# A nanobody against a bacterial DUF3375 protein

The starting design is a 122-residue nanobody, modelled against a helix and an adjoining loop of a bacterial DUF3375 family protein, possibly just one domain of it.

Target: MALDYTTLDILRQNHPAWRLLRAQHAPLVASFLHRVFIVPNVRILSQADLVEALEDELFALRQQQGADLFPGTAQNYLNDWADNEKGWLRKFYPEGTDEPHFDLTAATEKALSWLEGLTE

Starting nanobody: QVQLQESGGGLVQPGGSLRLSCSASGSLSDILRVGWYRQALGKQRELVANIGSGGNTRYIDSVKGRFTISRDNAKNMVYLQMNSLKPEDTAVYFCNARRYGTRRGSLFADYWGQGTQVTVSS

Predicted starting complex, target first:
């Protein structure tokens, strides 16, 4: 596949990795998901664990950067990131539980890997 | 290393109140949340309430409005005020401190106290 103008324009519009990298809250999304999935090498996390971790992350960031910086709740952000239009998380229900669980989409894994490469 | 010690358990009549205390010692700088879990006979250990470093609290539905978690940061104490107690609240209550894990494959690592019995009986 060539990296011609038409192909790149379609990717810019439709690919979740591109949308993640240009998102207003890209630093939060990328840093948080890297910390909870990539660093500990965890593939799947429950909603309860993700909400707990993201609440603590949001609290720390608001203390450092300003109280108004992230107006949404942790639950709102997780649901948004798993929305079909975002496609940064996949939300699913494992057999035998009513609690939602999440994993990274392939697009997010690519975006995080690319970002790690930039820090060389 | 974090060491936790609970106190305040006991026997109480339905409708009564108890206040559980948890004393934490050791290195606490990386603790994300502290809280209380309970385990009734023959049941799984379950969260009751926790409180984060910013004072944000979380309760399971069955205790909302009846239980209040609080903490004294200067003394590294965590409290659970339990009001309007019911027989179904009977359990061993454990203090918990939680941080990010250092082992691959686990997001969190937990420290536990020894537990304190709460019995609500008519």
């Amino acid at each position: 596949m060539a990296l011609d103008y038409t192909t790149l324009d379609i990717l810019r519009q439709n690919h979740p990795a591109w949308r993640l990298l240009r998102a207003q809250h890209a630093p939060l999304v990328a840093s948080f998901l890297h910390r909870v999935f990539i660093v500990p090498n965890v593939r799947i996390l429950s909603q309860a664990d993700l909400v707990e971790a993201l609440e603590d992350e949001l609290f720390a960031l608001r203390q450092q950067q300003g109280a108004d910086l992230f107006p949404g709740t942790a639950q709102n952000y997780l649901n948004d990131w798993a929305d079909n239009e975002k496609g940064w998380l996949r939300k699913f229900y494992p057999e035998g539980t009513d609690e939602p669980h999440f994993d990274l989409t392939a697009a997010t894994e690519k975006a995080l890997s690319w970002l790690e490469g930039l820090t060389e | 290393q974090v060491q936790l010690q609970e106190s305040g358990g006991g026997l109480v009549q339905p409708g009564g109140s108890l206040r559980l205390s948890c004393s934490a010692s050791g290195s606490l700088s990386d603790i994300l949340r502290v809280g209380w879990y309970r385990q009734a006979l023959g049941k799984q250990r379950e969260l009751v309430a926790n409180i984060g470093s910013g004072g944000n609290t979380r309760y399971i539905d069955s205790v909302k409005g009846r239980f209040t978690i609080s903490r004294d940061n200067a003394k590294n104490m965590v409290y659970l005020q339990m009001n309007s107690l019911k027989p179904e609240d009977t359990a061993v209550y454990f203090c918990n401190a939680r941080r990010y894990g250092t082992r691959r494959g686990s997001l969190f690592a937990d420290y536990w106290g020894q537990g304190t019995q709460v019995t609500v009986s008519s």

Every structure and outcome here is a computed view of the interface, with nothing measured at the bench. Numbering runs sequentially along each chain and follows no antibody scheme.

The target's helix presents an acidic stripe of Asp49, Glu52, Glu55 and Asp56, which the nanobody meets with Arg33 in CDR1, Arg58 in CDR2 and Arg98 in CDR3. CDR3 also reaches the target's Pro40 loop and the hydrophobic pair Val36 and Leu45. Each round alters the template, meaning the best design so far, and is judged against it.

## CDR3 and the edges of the site

Round 1 combines S53W in CDR2, where serine grazes the target's Phe59, with G105M in CDR3, where glycine makes a backbone hydrogen bond to the target's Pro40. Predicted binding is far weaker. The model finds no reliable placement for the nanobody. Both swaps add bulk, and either could crowd the interface.

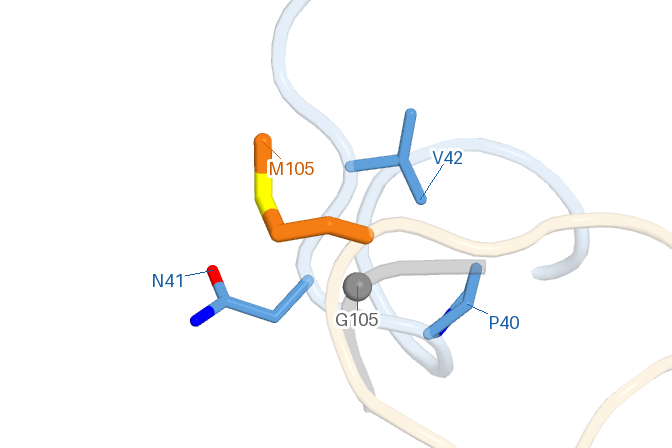
G105M beside target Pro40, Asn41 and Val42, with the old side chain in gray, the new in orange and target residues in blue. These views use one predicted model apiece and draw its polar contacts as dashes; the text counts only contacts that most of the models share.

Round 2 makes Y100F and L107F in CDR3. Tyr100 lies against the target's Arg35, and Leu107 against its Val36 and Leu45. The variant ranks far worse, with no dependable binding mode. The lost hydroxyl may matter, or a rigid ring may fit poorly where leucine sat.

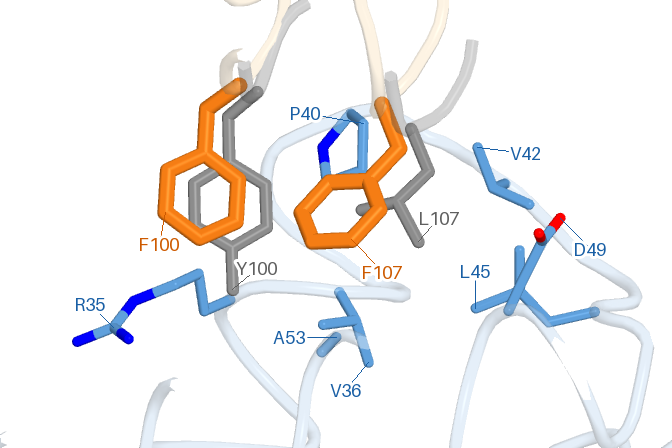
Y100F and L107F overlaid on the earlier design's pose, with target Arg35, Val36 and Leu45 among the residues drawn.

Round 3 pairs R98N with F108Y. Arg98 forms salt bridges with the target's Asp49 and Glu52, and Phe108 rests against the same two residues. Predicted affinity is much lower, and the docking becomes uncertain. Losing a charge that serves two carboxylates is a plausible cause, though the added hydroxyl could contribute.

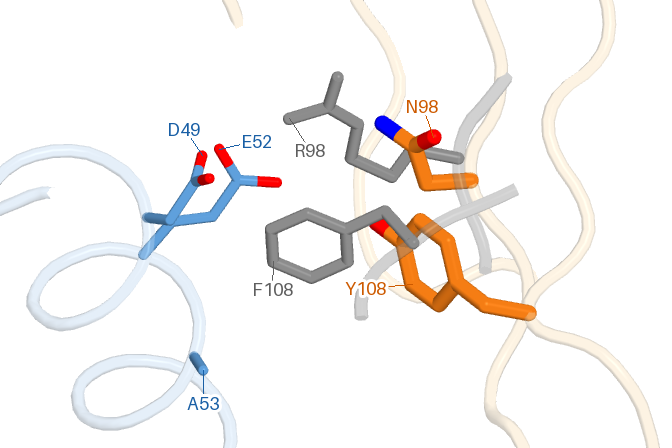
R98N and F108Y overlaid on the earlier design's pose, near target Asp49, Glu52 and Ala53.

In round 4, G54Y replaces a CDR2 glycine that just brushes the target's Phe59, and Y100F again alters the ring next to the target's Arg35. This comes out far behind in the prediction, without a settled pose. Sharing Y100F with round 2 casts suspicion on that swap but does not isolate it.

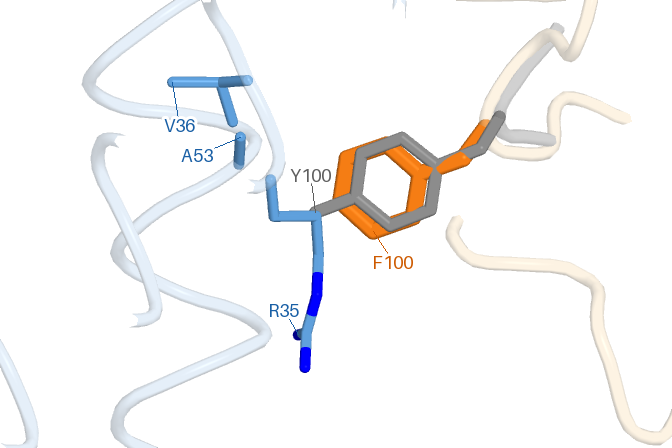
Y100F near target Arg35, Val36 and Ala53.

Round 5 joins L32H, at a CDR1 leucine in slight contact with the target's Asp56, to L107F, at the leucine covering the target's Val36 and Leu45. The nanobody is predicted to bind far worse and cannot be placed with confidence. An oversized ring at 107 would fit both this result and round 2.

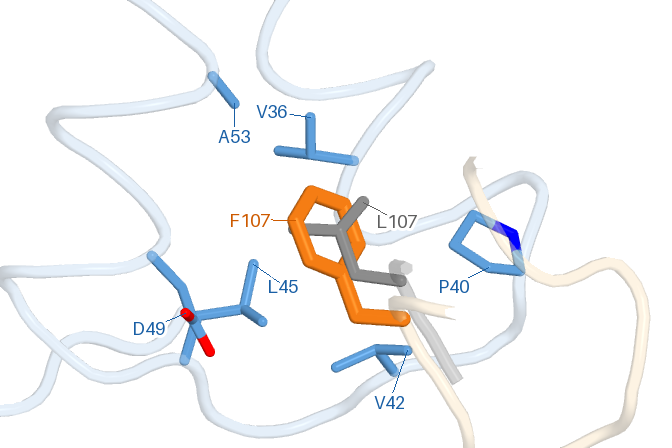
L107F with target Val36, Leu45 and neighbouring residues.

Round 6 tests G54S alone, at the glycine skimming the target's Phe59. It ranks far worse. No convincing complex emerges, and so faint a contact does not explain why. The starting design still stands as the template.

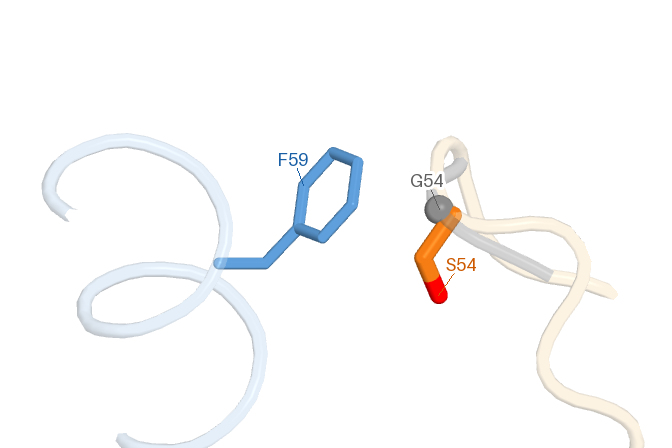
G54S beside target Phe59.

## The acidic stripe

Round 7 brings back L32H, now with G52R in CDR2. Both old residues only graze the target's Asp56. The pair comes out ahead in the prediction and becomes the template.

His32 remains a marginal contact, while the nanobody's Arg52 lies along the target's Glu52 and forms salt bridges with Glu55 and Asp56. Its neighbours rearrange. Arg33 trades its bridge to the target's Asp56 for one to Glu52, Arg58 loses its bridge to Glu52, and Tyr100 leaves Arg35 to hydrogen-bond with Asp56. Extra positive charge facing the acids is the likely benefit, although the two swaps are not separated.

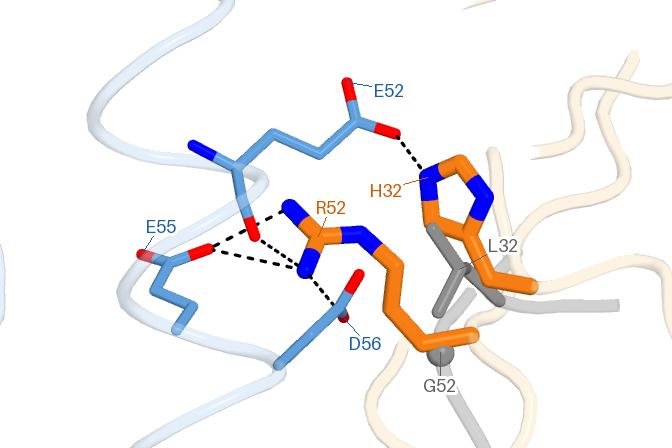
G52R and L32H facing target Glu52, Glu55 and Asp56.

Round 8 applies R52K to that arginine, which spans three target acids, and S106F to a CDR3 serine lightly touching the target's Pro40 and Val42. Predicted affinity is higher, and both swaps are carried forward. Lys52 keeps just the salt bridge to the target's Asp56, His32 gains a hydrogen bond to that aspartate, and Phe106 stays peripheral. Lysine's smaller tip may let the two share Asp56, but the phenylalanine could also be helping.

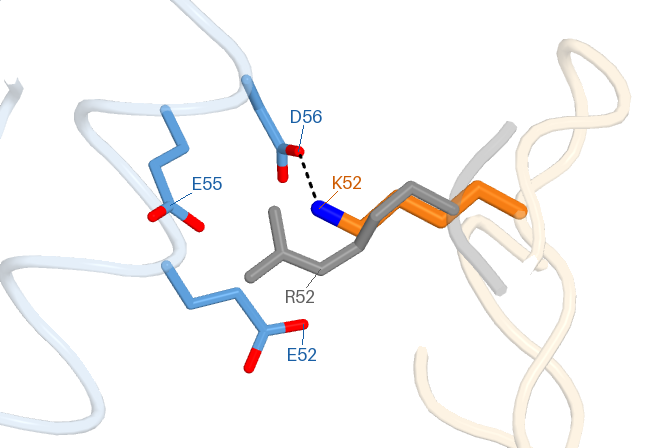
R52K with target Glu52, Glu55 and Asp56.

Round 9 makes the single swap R33W, at the arginine paired with the target's Glu52. Predicted binding is much weaker, and the model no longer settles on an orientation. Tryptophan is bulky and neutral, so it probably both crowds the helix and deprives the glutamate of a partner.

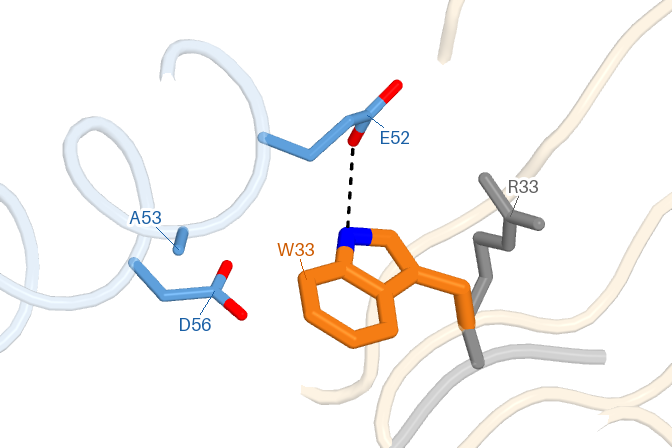
R33W near target Glu52, Ala53 and Asp56.

Round 10 introduces two glycines, K52G and R104G. Lys52 bridges to the target's Asp56, while Arg104 in CDR3 now only brushes the target's Pro40. The variant falls far behind in the prediction, with no trustworthy pose. The starting design docked with glycine at 52, so the lost bridge may be only part of the cause; consecutive glycines at 104 and 105 could also loosen CDR3.

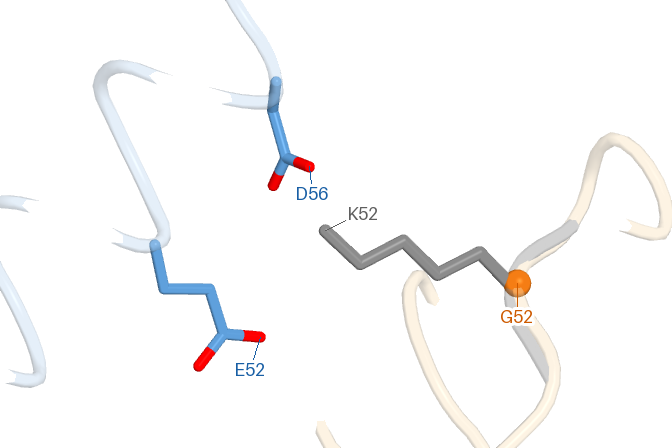
K52G overlaid on the earlier design's pose, with target Glu52 and Asp56.

Round 11 puts isoleucine at two sites with K52I and G105I, replacing the lysine paired with the target's Asp56 and the glycine bonded to its Pro40. It is predicted to bind far worse, and its placement is unresolved. A hydrophobic group cannot satisfy the aspartate, and a branched side chain may strain the loop at 105. Either could be responsible.

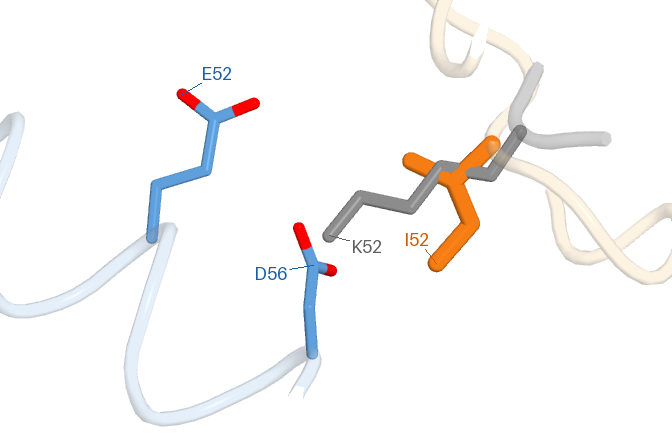
K52I overlaid on the earlier design's pose, next to target Glu52 and Asp56.

## The two flanks, Phe59 and Pro40

Round 12 tries G54N, at a glycine that has no consistent target contact in the current template. The design ranks better, and Asn54 joins the template. It settles against the target's Phe59, as does the nanobody's own Asn56.

Asparagine can lay its flat amide against a ring and tolerates backbone angles otherwise typical of glycine, so it may add contact while preserving the turn. Serine does both less well, which could account for round 6, though that used a different template.

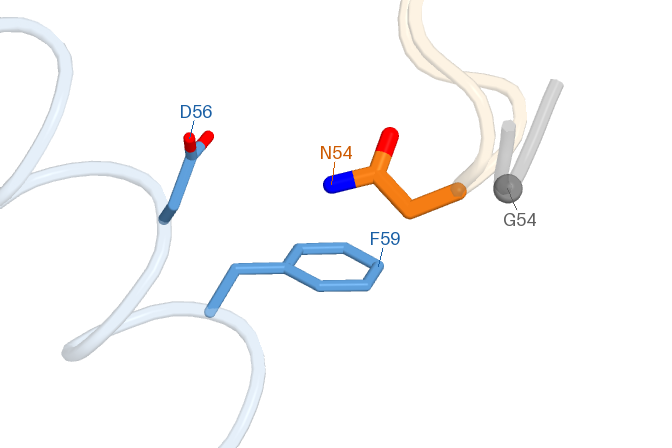
G54N with target Asp56 and Phe59.

Round 13 combines R98Y and Y100F. Arg98 bridges the target's Asp49 and Glu52, and Tyr100 hydrogen-bonds to its Asp56. Predicted affinity drops sharply, leaving no credible docked arrangement. Together the swaps remove a charge and a hydrogen bond from the acidic stripe, a likely cost that cannot be divided between them.

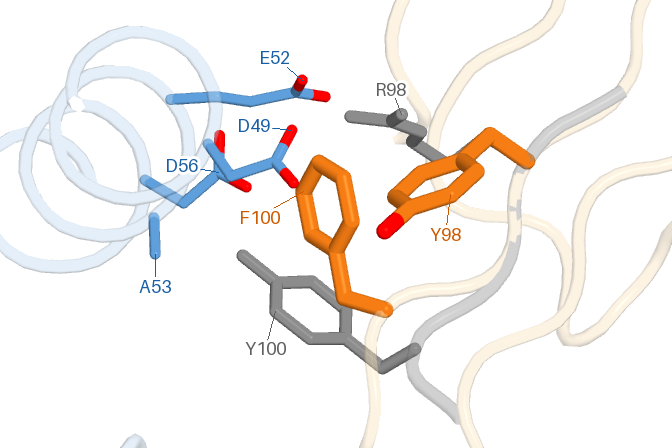
R98Y and Y100F overlaid on the earlier design's pose, with target Asp49, Glu52, Ala53 and Asp56.

Round 14 makes G105K alone, at the backbone link to the target's Pro40. Predicted binding is weaker. The hydrogen bond survives, so the contacts offer no direct explanation. The loop may simply prefer glycine's conformational freedom, consistent with the methionine and isoleucine variants.

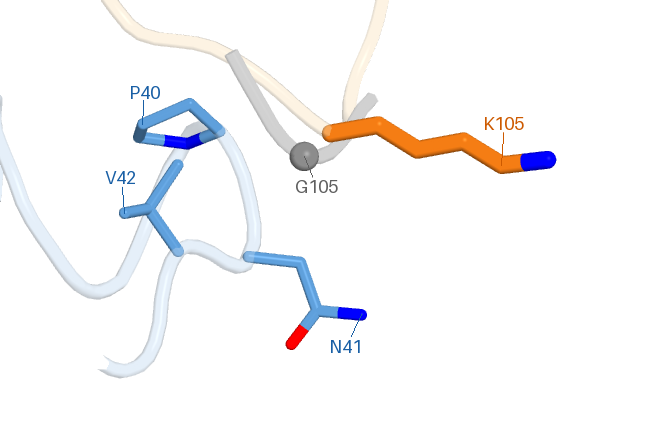
G105K beside target Pro40, Asn41 and Val42.

Round 15 pairs N54I, at the asparagine against the target's Phe59, with L107D, at the leucine over its Val36 and Leu45. The result ranks far worse and has no well-defined pose. Aspartate would put a negative charge on a hydrophobic patch near the target's Asp49, and isoleucine may suit the CDR2 turn poorly.

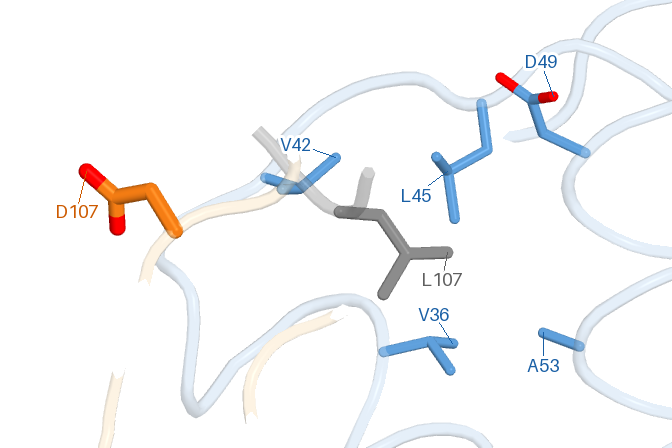
L107D overlaid on the earlier design's pose, with target Val36, Val42, Leu45, Asp49 and Ala53.

Round 16 makes N54G and R104P. Asn54 touches the target's Phe59, and Arg104 in this template leans on the target's Asn41. The variant comes out behind in the prediction. Gly54 makes no lasting contact and Pro104 only skims the target's Pro40, although His32 now rests against its Asp56. Undoing the gain of round 12 could be enough to explain this, so proline's own effect is unclear.

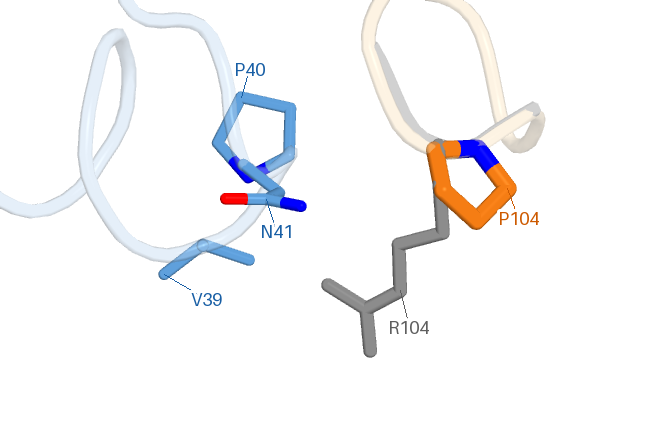
R104P near target Val39, Pro40 and Asn41.

## The assembled interface

The best design is the round 12 template, which differs from the start by L32H, G52K, G54N and S106F.

Final nanobody: QVQLQESGGGLVQPGGSLRLSCSASGSLSDIHRVGWYRQALGKQRELVANIKSNGNTRYIDSVKGRFTISRDNAKNMVYLQMNSLKPEDTAVYFCNARRYGTRRGFLFADYWGQGTQVTVSS

It is predicted to bind far better than the starting design, with moderate confidence in the modelled interface.

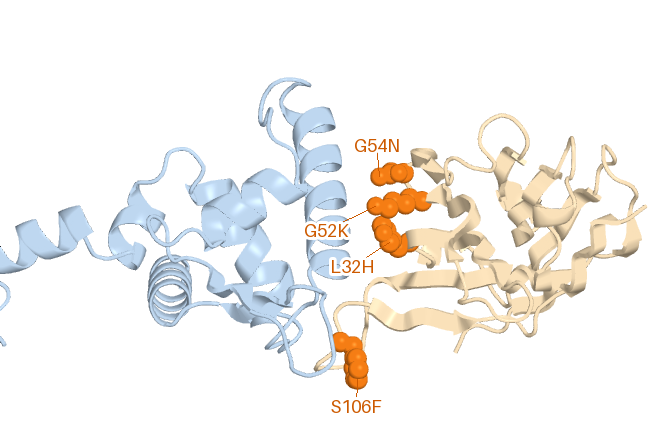
The final complex, with the target in pale blue, the nanobody in pale orange and the changed side chains as orange spheres.

## What this target wants

The predictions favor positive charges and hydrogen-bond donors along the target's acidic stripe. In the final model, the nanobody's Arg98 pairs with Asp49 and Glu52, Arg33 with Glu52, Lys52 with Asp56, and Arg58 with Glu55. Its His32 hydrogen-bonds to Glu52 and Asp56 and its Tyr100 to Asp56, while Phe108 covers Asp49 and Glu52.

On the flanks, they favor asparagine at nanobody position 54 against the target's Phe59, leucine at 107 over Val36 and Leu45, and glycine at 105 for the backbone bond to Pro40.

They argue against tryptophan at 33, serine at 54 and lysine at 105, each tested alone. On the less direct evidence of paired swaps, they also discourage removing the charge at 52 or 98, dropping the Tyr100 hydroxyl, and placing a ring or an acid at 107.